Side-chain changes in a nanobody modelled against a gamma-glutamyl cyclotransferase

Target, gamma-glutamyl cyclotransferase from Hyphomicrobiales: MINYFAYGSNLCTPRLRARVPGCRVLSAATLTGYALRFHKISKDGSAKCNALATGDHHDVVYGVVFEIPEPEKPALDAAEGLNGGYEQHTVAVRLANGRTLEVVTYIAASTAVGPDVAPYTWYKDFVLAGAGEHALPTEYIARYMAAVPAWLDPDQGREINERRKIKL

Starting nanobody, numbered sequentially along the chain: QVQLVQSGGGLVQAGGSLRLSCAASVRSSPIYRMGWYRQAPGKQRELVADISYSGAAKYADSGKGRFTISRDNAKNTVYLQMNRLKPEDTAVYYCHARAIRQEVYEAWGQGTQVTVSS

The two are predicted to dock like this:
């Protein structure tokens, strides 16, 4: 089993399970010294989530640790866009029970981040749905997720297909 | 569990307007989608409109251009403004919510009668 920290759209368990069927929720968790940003530039023209390393102990990214079967690691890598703007990192997170665990996560390459992008509404909805699913702090959701402006995806077919993924 | 409490509805003459409200009783979680379905006697329940937490709305053709859905996320409340009502809009209107609890979870309101007289 691989321990994987999700903090973006993969917080939504049905969305992650559609690509990584063996995934299991382990615990809510926090990543200290990082700030959540919607600034990873996607090939679809929108912004995706990133955990930006700040070095400030007051900065925290909230997320969930999933357990992933090792044979499903390639599917997780594909779902996270490994080498398509995200890089794999090992980080230390604090679990809901207070224990620290080293986990795999995906952080945007410095060359894949930029200004003047916004998430599509379907993507932001998955982030918010997952945040609600796992009861992330209300103030964190409001400030770092809900307040971020989002745009309708001009590709209506893509929006339909993406929203369909949470139908099991 | 998500509980949905509806208000609004009633009797109105053709060409009139009604506003439906539906408040969700949840402690702290965003509800992924909220909206309305309706069911006329002898017909299947059909979507009227729904709206995502971030404001992406979808409308059935029957009410497009006459109905407007909106939501107030601070109050966990969704509203359906129905204008230029027609007798064919007569139905029981049900609030619907979809949330995520590791699986997709659906909840329904109690229903409210809308009657449009000619």
């Amino acid at each position: 089993m691989i321990n994987y920290f999700a903090y973006g759209s993969n917080l939504c368990t049905p969305r992650l399970r559609a690509r990584v069927p063996g995934c299991r929720v382990l615990s809510a968790a926090t990543l200290t010294g990082y700030a959540l940003r919607f600034h990873k530039i996607s090939k679809d023209g929108s912004a995706k989530c990133n955990a930006l390393a700040t070095g400030d102990h007051h900065d925290v990214v909230y997320g969930v640790v999933f357990e992933i079967p090792e044979p499903e690691k390639p599917a997780l890598d594909a779902a996270e866009g490994l080498n398509g703007g995200y890089e794999q990192h090992t980080v230390a997170v604090r679990l809901a029970n207070g224990r620290t665990l080293e986990v795999v996560t995906y952080i945007a390459a410095s060359t894949a981040v930029g200004p003047d992008v916004a998430p599509y509404t379907w993507y932001k909805d998955f982030v918010l749905a997952g945040a609600g699913e796992h009861a992330l702090p209300t103030e964190y959701i409001a400030r770092y997720m809900a307040a971020v402006p989002a745009w309708l995806d001009p590709d209506q077919g893509r929006e339909i297909n993406e929203r369909r993924k949470i139908k099991l | 569990q998500v509980q949905l409490v509806q208000s609004g509805g009633g009797l109105v003459q053709a060409g009139g307007s009604l506003r439906l409200s539906c408040a969700a009783s949840v402690r702290s979680s965003p509800i992924y989608r909220m909206g309305w379905y309706r069911q006329a006697p002898g017909k299947q329940r059909e979507l009227v409109a729904d709206i995502s937490y971030s404001g992406a709305a979808k409308y059935a053709d029957s009410g497009k251009g006459r109905f407007t859905i909106s939501r107030d996320n601070a109050k966990n409340t969704v509203y359906l403004q129905m204008n230029r009502l027609k007798p064919e809009d007569t139905a029981v209107y049900y609030c619907h919510a979809r949330a995520i609890r590791q699986e997709v979870y659906e909840a329904w309101g109690q229903g409210t009668q809308v009657t449009v007289s000619s």

All structures and binding outcomes here were computed, not measured.

(1) The change p.Tyr53Phe removed a hydroxyl from CDR2 of the starting binder, which had no reliable pose from which to read contacts. This mutant was predicted to underperform the starting design, which remained the incumbent. It could not be placed reliably either, so no contact explained the difference.

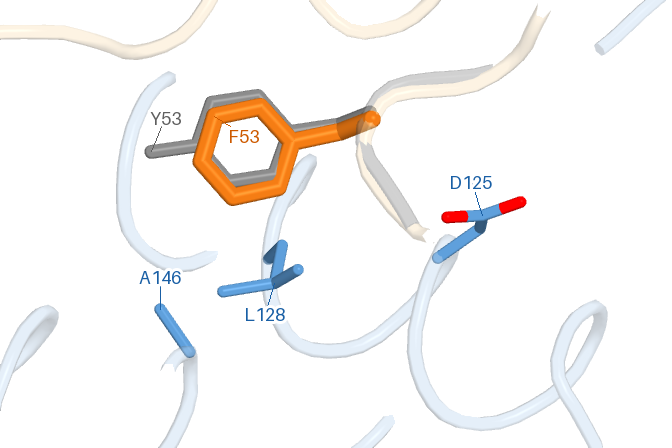
The p.Tyr53Phe change near target Asp125 and Leu128, with the old side chain gray, the new one orange and target residues blue. The close-ups each come from a single predicted structure, whose polar contacts are dashed; the text follows the consensus of the predictions, so the two can differ.

(2) The change p.Tyr53Ile replaced the same tyrosine with a branched aliphatic residue. With it in place, predicted binding rose, and the mutant became the incumbent. A defined pose emerged, with Ile53 against target Asp125 and Leu128. This helical surface probably accommodated a compact hydrophobic group more readily than an aromatic ring.

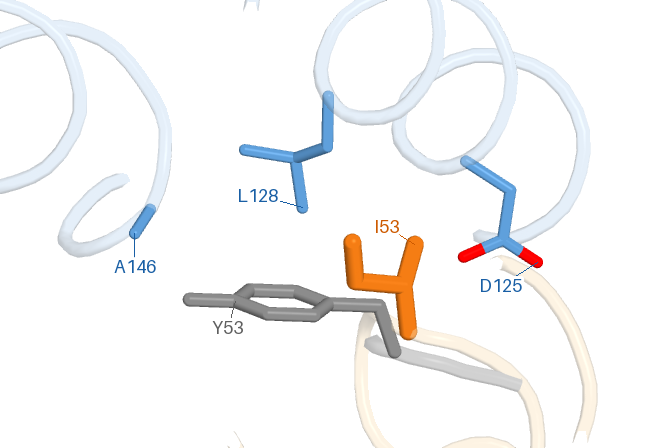
The p.Tyr53Ile change near target Asp125 and Leu128.

(3) The changes p.Ile53Phe and p.Ser54Asn were combined. Ile53 had rested on target Asp125 and Leu128, while Ser54 had touched target Lys124 and hydrogen-bonded to Asp125 through both backbone and side chain. The pair greatly destabilized the modelled complex and was discarded. No dependable pose remained, as with the earlier aromatics at position 53, although disruption of the serine's bonds could also have contributed.

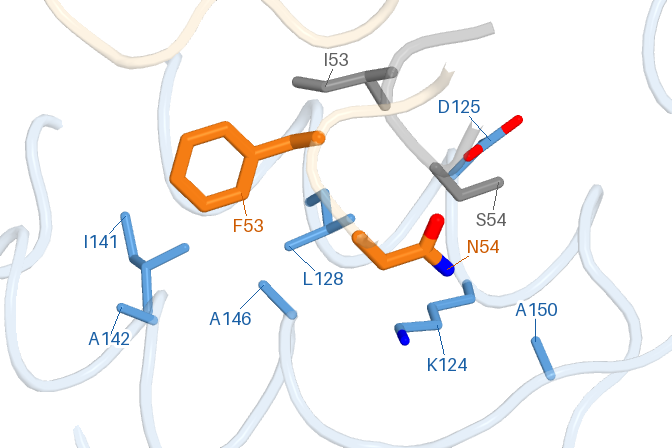
The p.Ile53Phe and p.Ser54Asn changes near target Lys124, Asp125 and Leu128.

(4) The change p.Ala56Thr enlarged a CDR2 residue that lay against target Thr121. Carrying it, the binder was improved in predicted binding and replaced the incumbent. Thr56 only grazed target Thr121 and Leu152, and these faint contacts did not account for the gain.

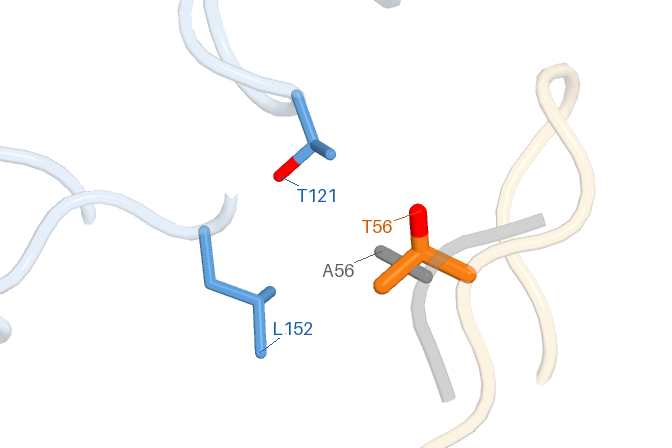
The p.Ala56Thr change near target Thr121 and Leu152.

(5) The changes p.Pro30Phe and p.Arg33Ala altered CDR1. Pro30 had contacted target Gly132 and Glu133, and Arg33 had pressed against the like-charged target Arg163. The mutant was predicted to underperform the incumbent and was set aside. Phe30 additionally reached target Ala129, Ala33 made no stable contact, and binder Lys58 no longer lay close to Arg163. Relieving repulsion should have helped, so the ring may have fitted poorly or alanine may have been inadequate; the two were not separated.

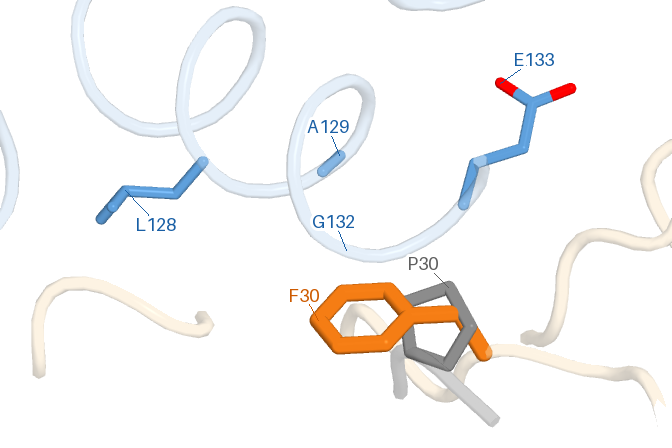
The p.Pro30Phe change near target Ala129, Gly132 and Glu133.

(6) The change p.Arg33Ser alone replaced the arginine that crowded target Arg163. With serine in place, computed binding rose, and the change was kept. Ser33 had no persistent target contact in this model, so the benefit most likely came from removing a positive charge beside another.

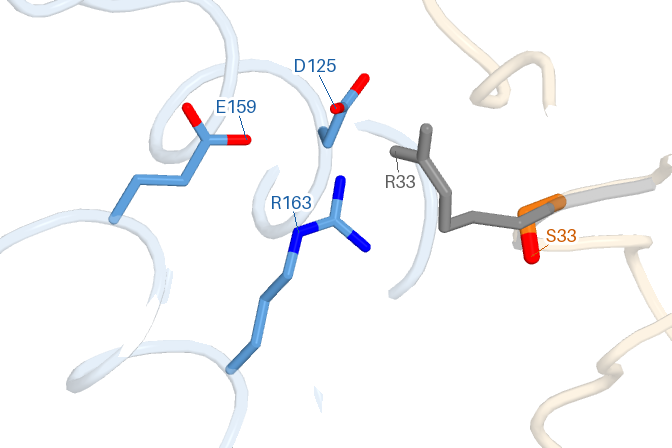
The p.Arg33Ser change near target Asp125, Glu159 and Arg163.

(7) The changes p.Pro30Ile and p.Gln102Tyr were made together. Pro30 had touched target Gly132 and Glu133, and the backbone of Gln102, in CDR3, had hydrogen-bonded to target Arg17 and Glu133. The pair stabilized the predicted complex and was carried forward. Ile30 added target Ala129 to its contacts, while Tyr102 kept the backbone bonds and lay against target Thr13 and Val25. Elsewhere, binder Arg98 gained a hydrogen bond to the backbone of target Lys167, and binder Ile100 left target Cys12. Broader nonpolar contact plausibly helped, though neither change could be credited alone.

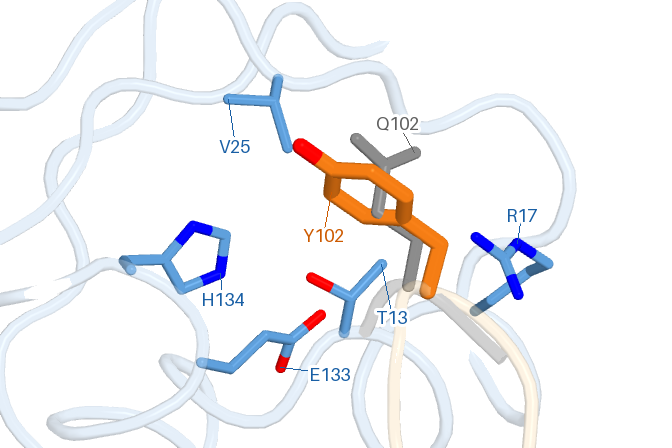
The p.Gln102Tyr change near target Thr13, Arg17, Val25 and Glu133.

(8) The changes p.Asp50Ser and p.Ile53Met replaced an aspartate in marginal contact with target Arg163 and the isoleucine on target Asp125 and Leu128. Carrying both, the binder was severely impaired in predicted binding, and the incumbent stood. Ser50 had no lasting contact, and Met53 lay on target Leu128 and Ala129. Binder Ser54, Thr56 and Tyr102 lost their packing against target Lys124, Thr121 and Thr13, respectively. Losing a negative charge near Arg163, or fitting a longer chain at position 53, may have unseated the loops.

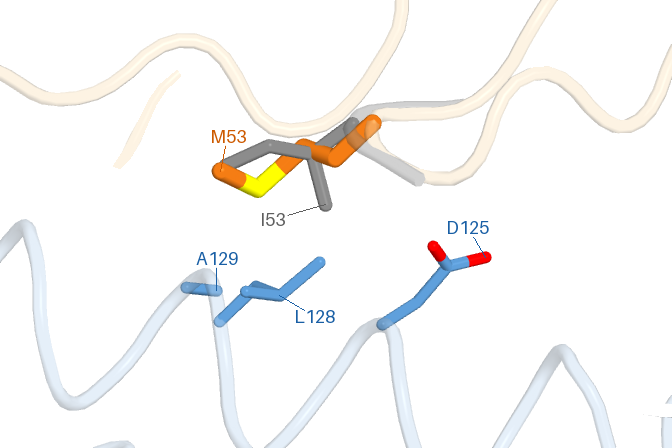
The p.Ile53Met change near target Asp125, Leu128 and Ala129.

(9) The change p.Ile53Asn put a polar amide of similar size where isoleucine had met target Asp125 and Leu128. The mutant was predicted to underperform the incumbent and was not retained. The binder adopted a different pose, with Asn53 against target Pro14 and Glu133, suggesting that hydrophobic contact with Leu128 had helped hold the earlier orientation.

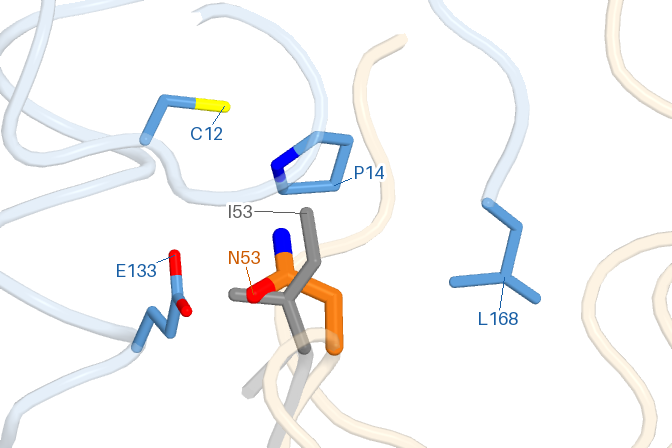
The p.Ile53Asn change near target Pro14 and Glu133, with the old binder laid onto the new pose.

(10) The changes p.Tyr32Phe and p.Arg98Ser were paired. Tyr32 had nestled among target Asp125, Phe126, Ala129, Arg163 and Leu168, hydrogen-bonding to Arg163. Arg98, in CDR3, had touched target Leu168 and bonded to the backbone of target Lys167. With both changes in place, predicted binding rose, giving a new incumbent. Phe32 kept the ring's packing without the hydrogen bond, Ser98 merely brushed Leu168, and binder Val104 gained contact with target Ile166. The lost bonds thus appeared dispensable. A less polar ring or less positive charge near Lys167 could each have explained the gain.

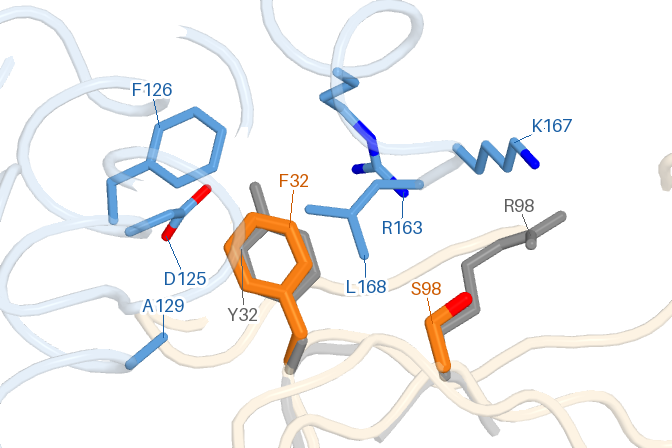
The p.Tyr32Phe and p.Arg98Ser changes near target Phe126, Arg163, Lys167 and Leu168.

(11) The changes p.Phe32Ile and p.Thr56Leu replaced that embedded ring and a threonine then resting on target Thr121. They strongly destabilized the modelled complex and were dropped. Of the ring's partners, Ile32 kept only target Ala129, while Leu56 contacted target Leu152 instead of Thr121. Binder Val104 lost target Leu168, although binder Glu106 gained a salt bridge with target Lys167. Isoleucine probably underfilled the ring's site, but a cost from Leu56 was not excluded.

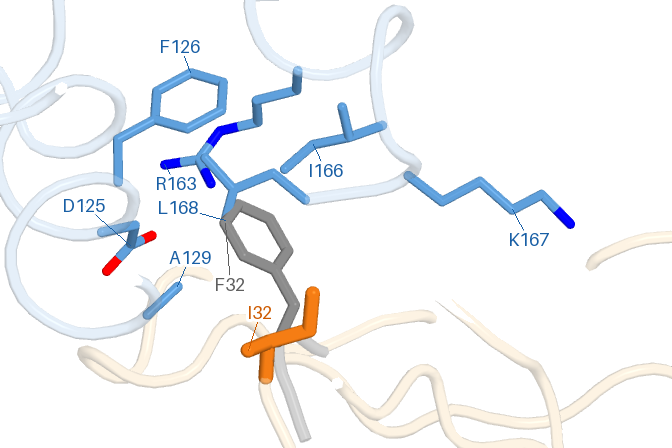
The p.Phe32Ile change near target Asp125, Phe126, Ala129, Arg163 and Leu168.

(12) The changes p.Ser54His and p.Val104Asp replaced the serine hydrogen-bonded to target Asp125 and a CDR3 valine lying among target Pro14, Ile166 and Leu168. Carrying them, the binder was greatly impaired in computed binding, and neither was kept. The mutant could not be positioned with confidence. Histidine may have been too bulky to reproduce the serine's bonds, and aspartate would have brought charge into a hydrophobic patch; either might have sufficed.

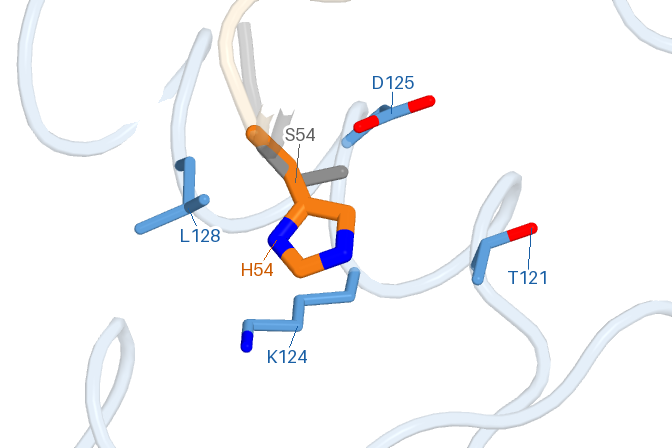
The p.Ser54His change near target Lys124 and Asp125, with the mutant laid onto the earlier design's pose.

(13) The change p.Ser52Asn lengthened another CDR2 residue that hydrogen-bonded to target Asp125. The mutant was predicted to fall far short of the incumbent and was discarded. Asn52 instead touched target Glu133 and bonded to its backbone. Binder Lys58 lost its salt bridge with target Glu159, and binder Tyr102 left target Val25. The amide apparently could not substitute for the short hydroxyl, and the binder shifted.

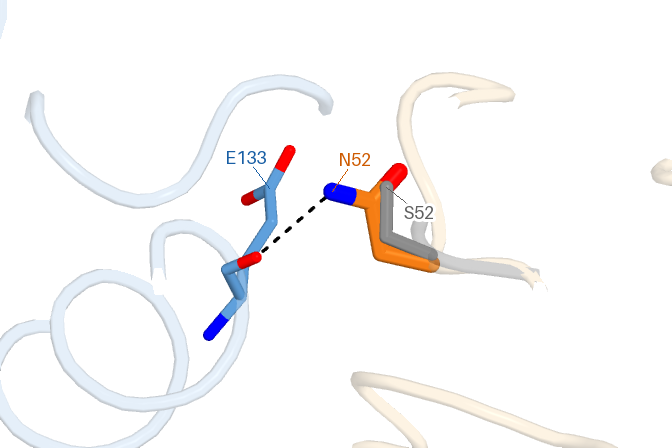
The p.Ser52Asn change near target Glu133, with the old binder laid onto the new pose.

(14) The change p.Ser52Tyr placed an aromatic ring at the same site, where serine had bonded to target Asp125. With it in place, predicted binding fell, and serine was retained. Tyr52 lay against target Asp125 and Arg163 without the hydrogen bond. Binder Phe32 exchanged target Leu168 for Ile166, and binder Glu106 picked up Leu168. The extra packing seemingly did not compensate for the lost bond.

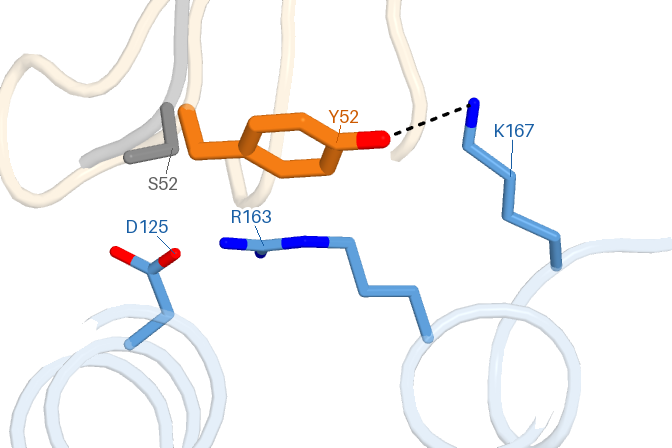
The p.Ser52Tyr change near target Asp125, Arg163 and Lys167.

(15) The change p.Ile53Val removed one carbon from the side chain touching target Asp125 and Leu128. It destabilized the predicted complex and was not adopted. Val53 reached the same residues, so the partners alone did not explain the loss; the shorter chain perhaps covered Leu128 less fully.

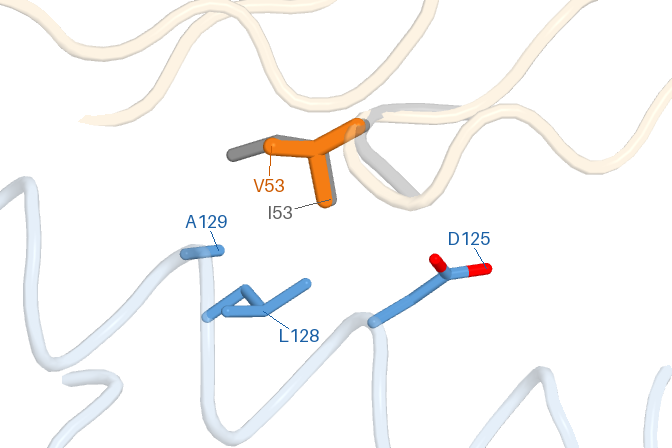
The p.Ile53Val change near target Asp125, Leu128 and Ala129.

The best design was mutant 10, which carried p.Pro30Ile, p.Tyr32Phe, p.Arg33Ser, p.Tyr53Ile, p.Ala56Thr, p.Arg98Ser and p.Gln102Tyr. It had a confidently modelled interface and was predicted to bind far better than the starting nanobody.

Final sequence: QVQLVQSGGGLVQAGGSLRLSCAASVRSSIIFSMGWYRQAPGKQRELVADISISGTAKYADSGKGRFTISRDNAKNTVYLQMNRLKPEDTAVYYCHASAIRYEVYEAWGQGTQVTVSS

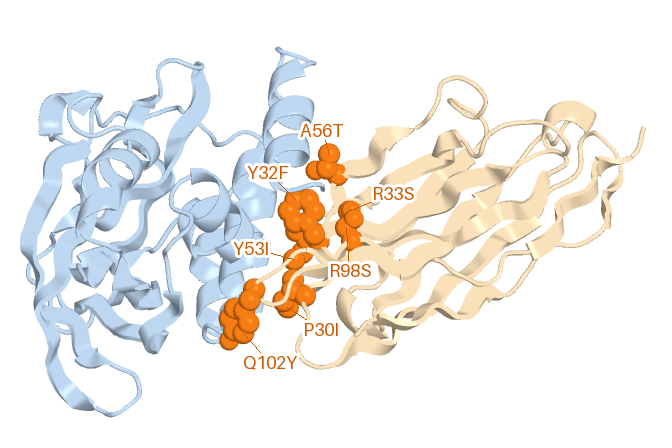
The whole final complex, with the target pale blue, the binder pale orange and side chains that differ from the start shown as orange spheres.

Along the target helix bearing Asp125, the predictions favored small hydroxyl side chains at binder positions 52 and 54 to bond with that aspartate, isoleucine at 53 against Leu128, and threonine at 56 by Thr121. They also favored an aromatic ring at binder position 32, between target Phe126, Ala129, Arg163 and Leu168. In the final model, target Arg163 accepted a salt bridge from binder Asp50 and hydrogen-bonded with binder Ser33, while target Glu159 paired with binder Lys58. Largely nonpolar contacts completed the interface: binder Ile30 on target Ala129 and Gly132, Ile100 on target Pro14 and Glu133, Val104 on target Pro14, Ile166 and Leu168, and Tyr102 on target Thr13 and Val25, with its backbone bonded to target Arg17 and Glu133.

The predictions disfavored arginine at binder position 33, larger residues at 52, and aromatic, polar or shorter residues at 53. On the weaker evidence of paired changes, they also argued against enlarging Ser54, removing the charge of Asp50 or the ring of Phe32, and placing a charge at 104.